Tuning a minibinder against a DUF4219 domain-containing protein from Spodoptera exigua

The surface this binder covered on the Spodoptera exigua DUF4219 domain-containing protein was mostly helical, with a stretch of loop near the target's N-terminus alongside it. The binder was an 88-residue miniprotein. All structures and binding effects here were computed, so however plausible they look, they remain unmeasured predictions.

Target sequence: MTTSSNGPYTMEKLKGTENYSTWKFSMKMVLIHEELWEYVEQETSDDKKGNKALARIALSVQPSVIPYIRTAKSAYEAWNNLKKKDVRRQRSMQKTRLTQEFVWN

Starting binder sequence: MRVVRLEDLSEEELEELFKQQLEIFRSGIDRYLEEGISDEDFEDEDEEQGLASYLRYFRKHSPPYFEEFAERYEGYPRFRRIIERVES

Modelled complex:
Amino acid sequence: MTTSSNGPYTMEKLKGTENYSTWKFSMKMVLIHEELWEYVEQETSDDKKGNKALARIALSVQPSVIPYIRTAKSAYEAWNNLKKKDVRRQRSMQKTRLTQEFVWN
Amino acid sequence: MRVVRLEDLSEEELEELFKQQLEIFRSGIDRYLEEGISDEDFEDEDEEQGLASYLRYFRKHSPPYFEEFAERYEGYPRFRRIIERVES
Repeated sequence: MTTSSNGPYTMEKLKGTENYSTWKFSMKMVLIHEELWEYVEQETSDDKKGNKALARIALSVQPSVIPYIRTAKSAYEAWNNLKKKDVRRQRSMQKTRLTQEFVWN
Repeated sequence: MRVVRLEDLSEEELEELFKQQLEIFRSGIDRYLEEGISDEDFEDEDEEQGLASYLRYFRKHSPPYFEEFAERYEGYPRFRRIIERVES
């Protein structure tokens, strides 16, 4: 039995560093599939498509991640805000000899 | 787009989710390849790690769909490298 959800696709919400790589790949594929990736890849003047891309990103993250997106004025900024936060967390991990669970803060 | 937590789904819903995700991945990857995505996109370790993580999940939980993906993309060096890493 093929079960159709209310959308063409489903993905796991971004929780933080532990699933950022998986989320990033899935989200990029979704954005490419919906022909929205160009509005994430760079700043654009198309507010309608850009806002749709931003909404897709915002809807795909857990509430604890929303603060990093709320300040973004575009999908480009939201994507790069999340990238910057993950890079900073990864650098902190590399300096630590002990393994720790990551939580976005 | 529908966003869920995997723990909220039944086994039947999980299987349907993975089928839909694989189809989205094929569509997105094919467009990615057709648009000539630059080497810079594959210099991003997060994207390679993300794909590998997804493929490892499919291989464990949906072997037929992993095999279908591997067969389709085995001819592309970037994806073959990732697939071989998952299979080792």

Each round mutated the running best binder and was compared with it.

Round 1 combined Asp41Glu, in a loop, with Gly50Pro, in helix 2. The starting design had no reliable docked position, so neither old residue had known contacts. The predicted verdict was reduced binding, and the start was kept. The variant was no easier to place. Proline tends to disrupt helices, but there were no contacts to test that explanation against.

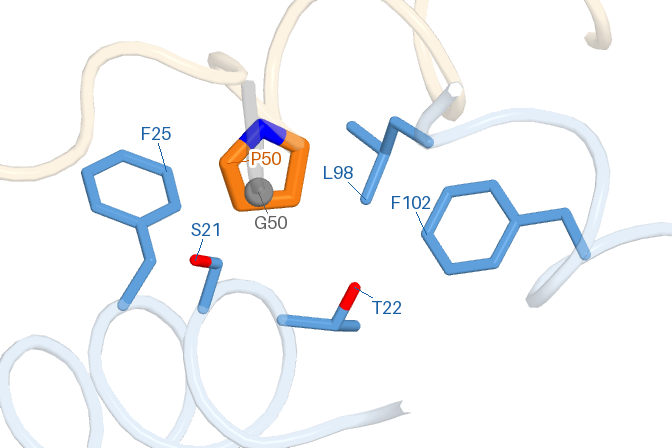
Gly50Pro near target Ser21, Thr22 and Phe25, with the old side chain gray, the new one orange and the target's residues blue. Each close-up shows one of several predicted models, with close polar atoms joined by dashes; the text counts only contacts that most of the models share.

Round 2 tried Gln21Met in helix 1, again with no known contacts for the old residue. The modelled complex seemed more tightly bound, and this became the running best. The binder now had a credible pose, with Met21 against target Met11 and Ser26. A flexible, nonpolar side chain probably suited that spot better than a polar amide.

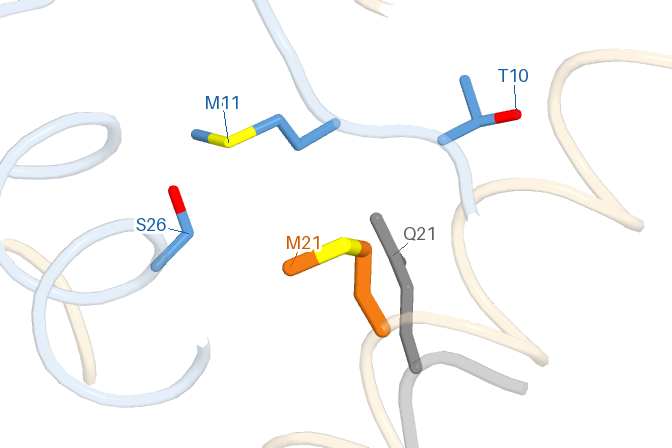
Gln21Met with target Thr10, Met11 and Ser26.

Round 3 made three changes: Val4Lys, Asp46Leu and Leu51Phe. Val4, in the N-terminal loop, had touched target Thr10 and formed backbone hydrogen bonds with target Met11 and Lys13. In helix 2, Leu51 had rested on target Phe25, while Asp46 had touched target Tyr20, paired with Lys24, hydrogen-bonded to Gln90 and sat near the like-charged Asp86. The predicted outcome was a steep decline. No dependable pose remained, and with several anchors disturbed at once, the cause could not be singled out.

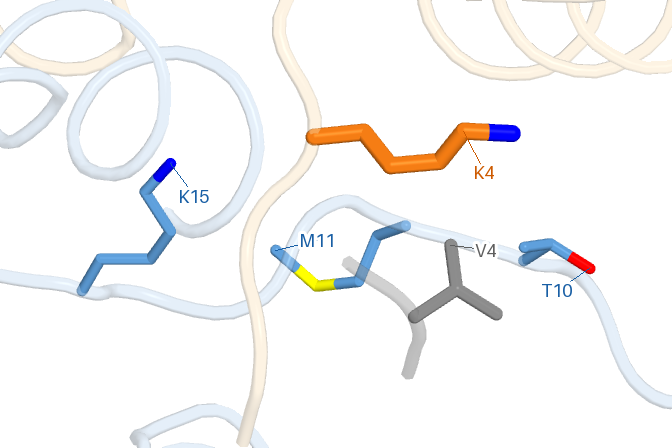
Val4Lys, overlaid on the earlier design's pose, with target Thr10, Met11 and Lys15.

Round 4 paired Val3Phe in the N-terminal loop with Leu17Tyr in helix 1. Val3 had touched target Lys13 and Ser60, and Leu17 target Thr10. This binder was predicted to grip the target better, and both mutations were carried forward. Phe3 added target Met11 and Leu59 to its contacts, and Tyr17 also reached Met11. The larger rings may have covered more nonpolar surface, though neither was tested alone. Some contacts were lost, including that of binder Met21 with target Met11.

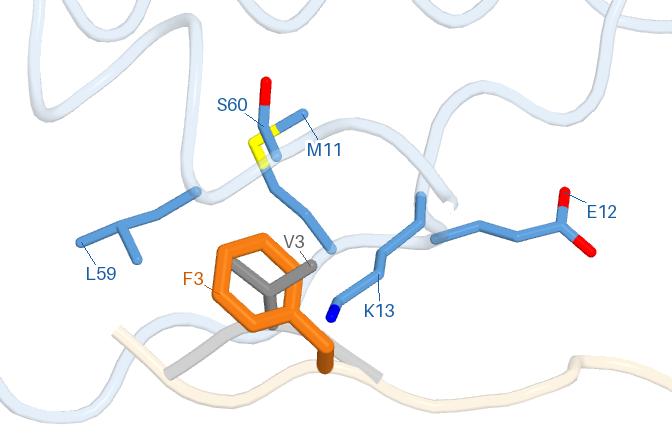
Val3Phe with target Met11, Lys13, Leu59 and Ser60.

Round 5 tried Ile29Leu in helix 1 and Ser53Phe in helix 2. Ile29 had leaned on target Phe25, and Ser53 had only grazed target Thr22. The computed verdict was reduced binding, so both were dropped. Leu29 touched target Phe25 and Met29, and Phe53 settled against target Thr22, while binder Tyr17 lost target Met11. With contacts mostly gained, the interface did not explain the decline.

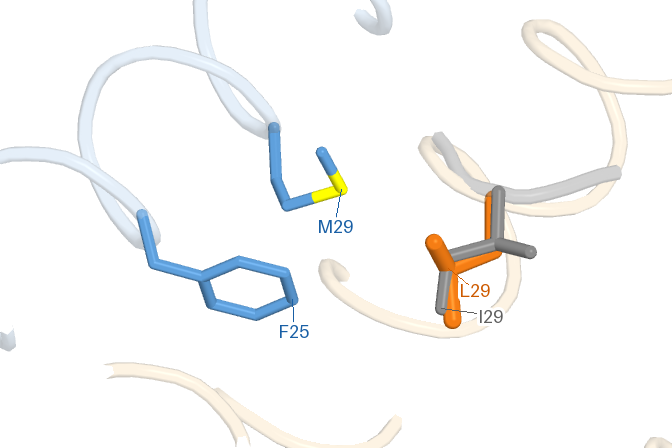
Ile29Leu with target Phe25 and Met29.

Round 6 tested Leu51Trp alone, at the helix 2 leucine lying against target Phe25. The modelled complex seemed far more loosely bound. The binder could no longer be placed with confidence, and the mutation was discarded. Tryptophan is also hydrophobic, so its bulk and rigid shape were the likely problem.

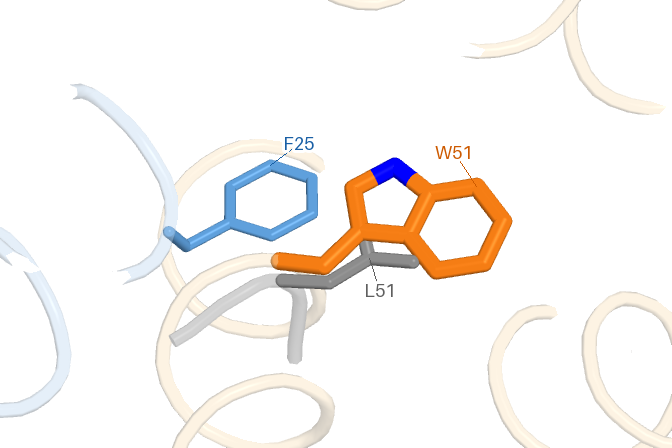
Leu51Trp with target Phe25.

Round 7 made one change, Ile29Thr, at another residue touching target Phe25. The predicted outcome was a decline, and isoleucine stayed. Thr29 held no lasting contact with the target, although the backbone of binder Leu6 gained a hydrogen bond to target Glu12. Threonine was probably too short and polar to pack against the ring.

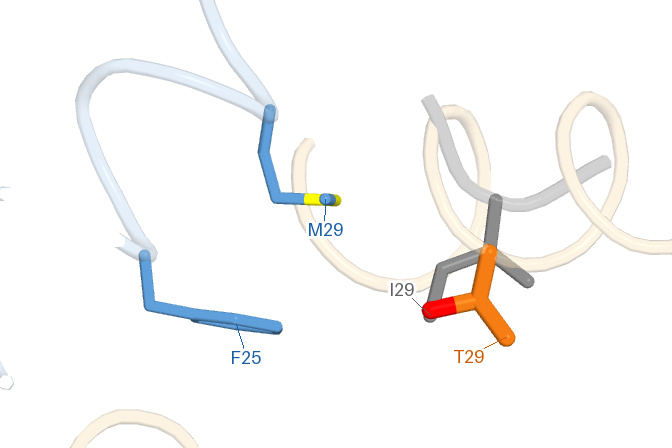
Ile29Thr with target Phe25 and Met29.

Round 8 combined Leu14Met and Phe25Tyr, both in helix 1. Leu14 had made no consistent target contact, whereas the binder's Phe25 had nestled against the target's Phe25, Ser26 and Met29. This binder was predicted to grip much worse and was set aside. Tyr25 lost target Ser26, binder Tyr17 lost target Met11, and Met14 stayed off the interface. A hydroxyl may have been costly in this largely nonpolar spot, though Leu14Met could also have contributed.

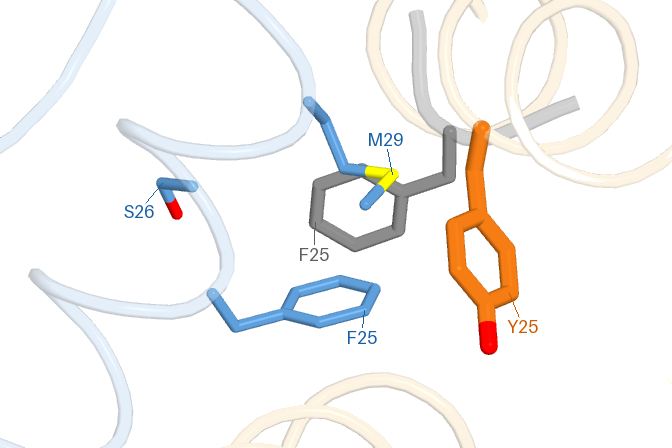
Phe25Tyr with target Phe25, Ser26 and Met29.

Round 9 brought in Leu6Met, Arg31Glu and Leu51Glu. Loop residue Leu6 had touched target Glu12, and Leu51 target Phe25. Arg31, in helix 1, had lain against target Ile32 and formed a salt bridge with target Glu35. The predicted verdict was sharply reduced binding. The pose became unreliable, and nothing was kept. One new glutamate would have faced a like charge and the other a hydrophobic ring, so either was a plausible cause.

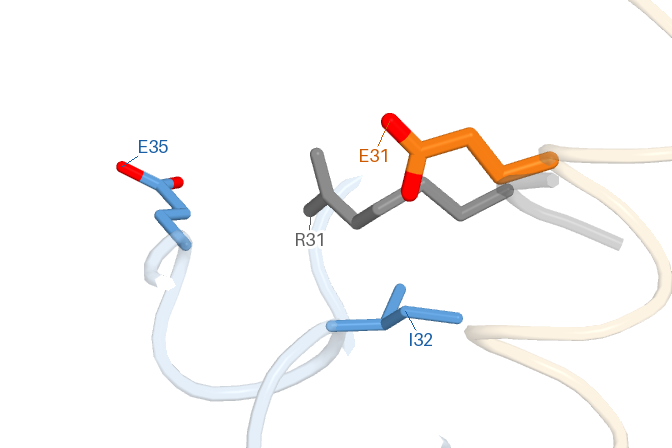
Arg31Glu with target Ile32 and Glu35.

Round 10 tried Glu47Gln and Leu51Arg in helix 2. Glu47 had lain along target Lys24 and Lys28, forming a salt bridge with the latter, and Leu51 had touched target Phe25. The modelled complex seemed much more loosely bound. It had no trustworthy pose and was rejected. Removing an acid and adding a base near two lysines probably worked against it, as may the loss of the leucine's packing.

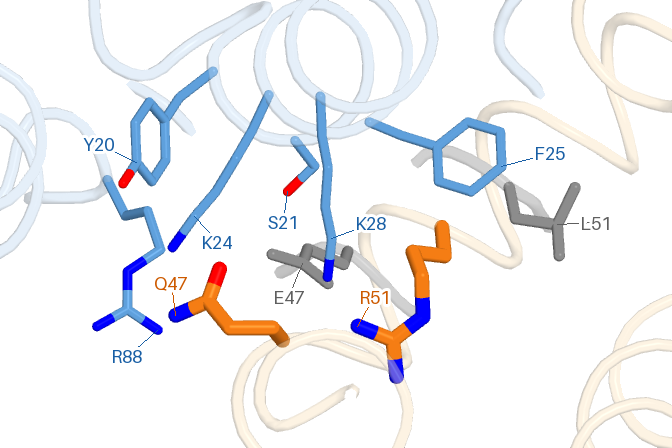
Glu47Gln and Leu51Arg, overlaid on the earlier design's pose, with target Lys24, Phe25 and Lys28.

Round 11 changed three residues: Arg31Trp, Glu47Ala and Tyr54Leu. Arg31 had paired with target Glu35, Glu47 with target Lys28, and Tyr54 in helix 2 had rested on target Thr22. The predicted outcome was a large decline, leaving the running best in place. No convincing pose emerged. Giving up both salt bridges was a reasonable suspect, but the lost tyrosine may have mattered too.

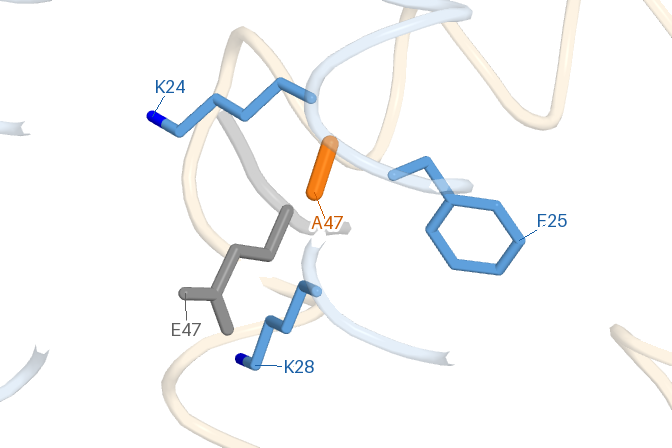
Glu47Ala with target Lys24, Phe25 and Lys28.

Round 12 paired Val4Trp with Gly28Met. Val4 had touched target Thr10 and bonded backbone to backbone with target Met11, while Gly28 in helix 1 had just brushed target Met29 and Ile32. This binder was predicted to grip far worse, and both mutations were dropped. Its placement was uncertain. Either larger side chain might have crowded the target, particularly a methionine where even glycine had been within reach.

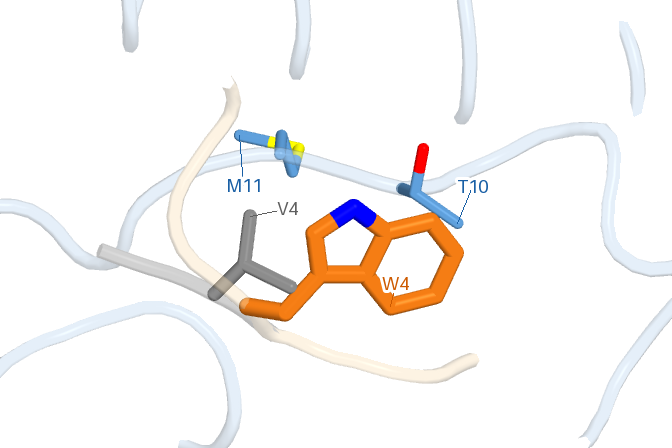
Val4Trp with target Thr10 and Met11.

Round 13 combined Ile29Met with Glu47Gln, replacing a contact with target Phe25 and the salt bridge to target Lys28. The computed verdict was greatly reduced binding. The pose was lost, and neither was kept. Every variant lacking Glu47 had fared this way, which suggested its charge mattered, but each had carried other mutations, and every replacement of Ile29 had also come with a decline.

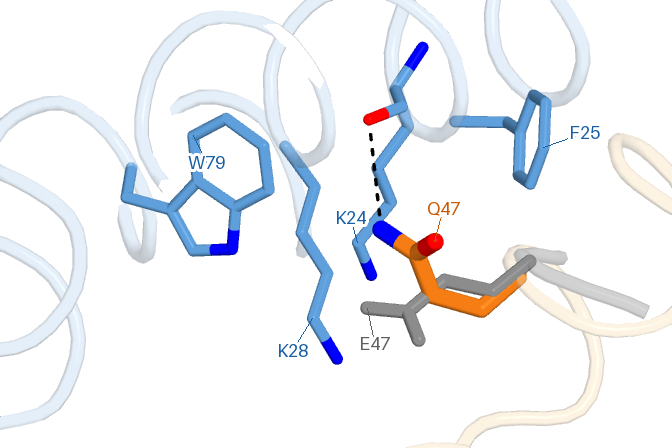
Glu47Gln with target Lys24, Phe25 and Lys28.

Round 14 tried Phe18Ile and Arg31Lys in helix 1. Phe18 had no regular target contact, and Arg31 had touched target Ile32 and paired with target Glu35. The modelled complex seemed more tightly bound and became the running best. Lys31 kept the salt bridge and the Ile32 contact and added target His33, while Ile18 stayed off the interface. Elsewhere, binder Tyr54 gained a hydrogen bond to the backbone of target Thr22, and binder Met21 lost target Ser26. Keeping the positive charge probably made the swap tolerable, but the gain could have come from either mutation.

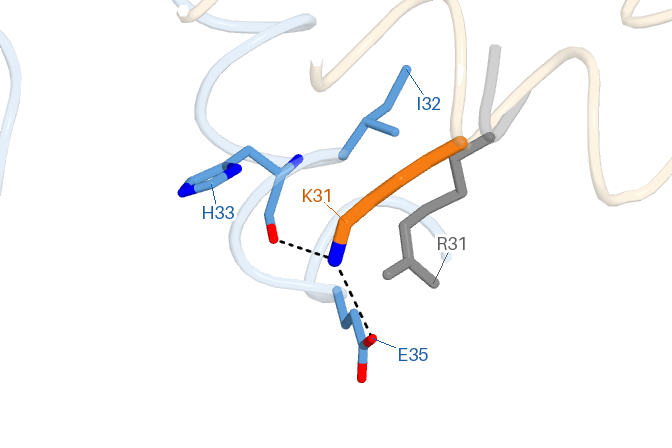
Arg31Lys with target Ile32, His33 and Glu35.

Round 15 made a single change in helix 2, Gln49Glu, where the glutamine had touched target Ser21. The predicted outcome was essentially no change, so Gln49 stayed. Glu49 added a hydrogen bond to that serine, while binder Asp46 stopped packing against target Lys24. The new bond may have been worth little because water competes for such partners.

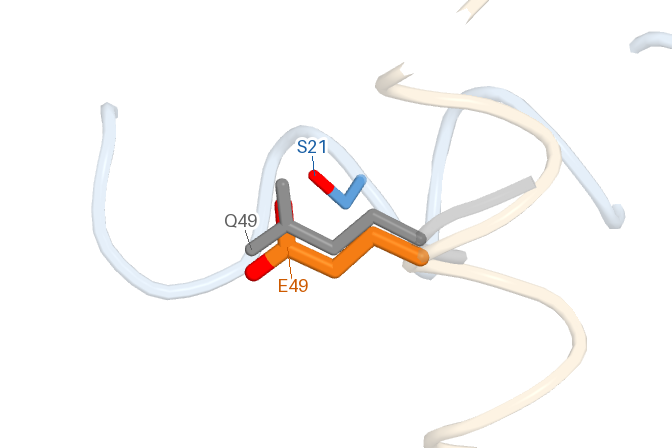
Gln49Glu with target Ser21.

Round 16 combined Ile24Leu and Gly28Ala in helix 1 with Asp41Ala in a loop. Ile24 had touched target Tyr9, Val30 and His33, Gly28 had skimmed target Met29 and Ile32, and Asp41 had no stable contact. This binder was predicted to grip better, and all three were carried forward. Leu24 additionally reached target Met29, Ala28 packed against target Met29 and Ile32, and the backbone of Ala41 hydrogen-bonded to target Lys28. A methyl at position 28 may have filled a gap too small for methionine, and alanine also favors helices, but the credit belonged to the set.

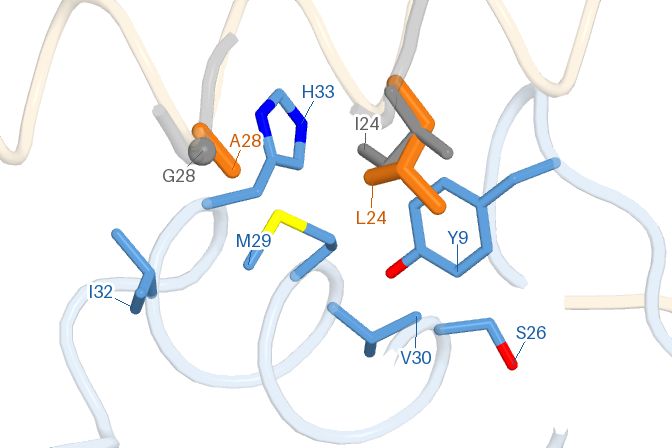
Ile24Leu and Gly28Ala with target Tyr9, Met29, Val30, Ile32 and His33.

Round 17 tested Phe42Leu, at a loop residue touching target Phe25 and Met29. The predicted verdict was about unchanged binding, and Phe42 was retained. Leu42 kept target Phe25 but lost target Met29, while binder Glu43 gained a salt bridge with target Lys28. Those shifts may have roughly cancelled.

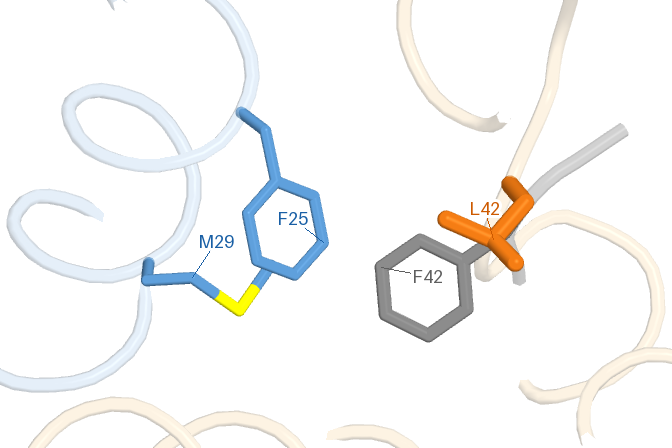
Phe42Leu with target Phe25 and Met29.

The best design overall came from round 16 and carried Val3Phe, Leu17Tyr, Phe18Ile, Gln21Met, Ile24Leu, Gly28Ala, Arg31Lys and Asp41Ala. It was predicted to bind far better than the start, with a confidently modelled interface.

Final binder sequence: MRFVRLEDLSEEELEEYIKQMLELFRSAIDKYLEEGISDEAFEDEDEEQGLASYLRYFRKHSPPYFEEFAERYEGYPRFRRIIERVES

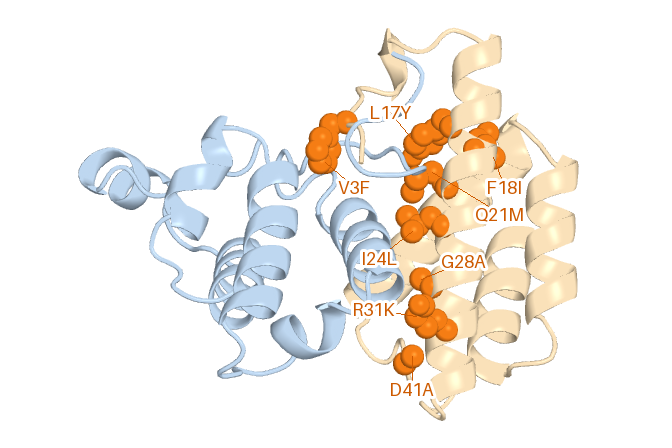
The whole final complex, with the target pale blue, the binder pale orange and the side chains that differ from the start as orange spheres.

For this target, the predictions favored a nonpolar center around target Phe25 and Met29, supplied by binder Leu24, Phe25, Ala28, Ile29, Phe42 and Leu51. The best fit had a small side chain at position 28, isoleucine at 29 and leucine at 51, while 42 tolerated leucine. Beside this patch, they favored an N-terminal segment bonded backbone to backbone with target Tyr9 and Met11, with an aromatic at binder position 3 and valine at 4. Binder Tyr17 lay against target Thr10, and binder Tyr54 hydrogen-bonded to target Thr22 and Ser26. Met21 had first brought a credible pose, although it ended without a steady target contact.

Around the edge, the predictions favored complementary charges: a base at binder position 31 for target Glu35, and acids at 44 and 47 for target Lys24 and Lys28. The clearest things to avoid were tryptophan at binder position 51 and threonine at 29, each tested alone. Charge at 51, a hydroxyl at 25, bulk at 4 or 28, and loss of the charge at 31 or 47 also looked unfavorable, though only in combination with other mutations.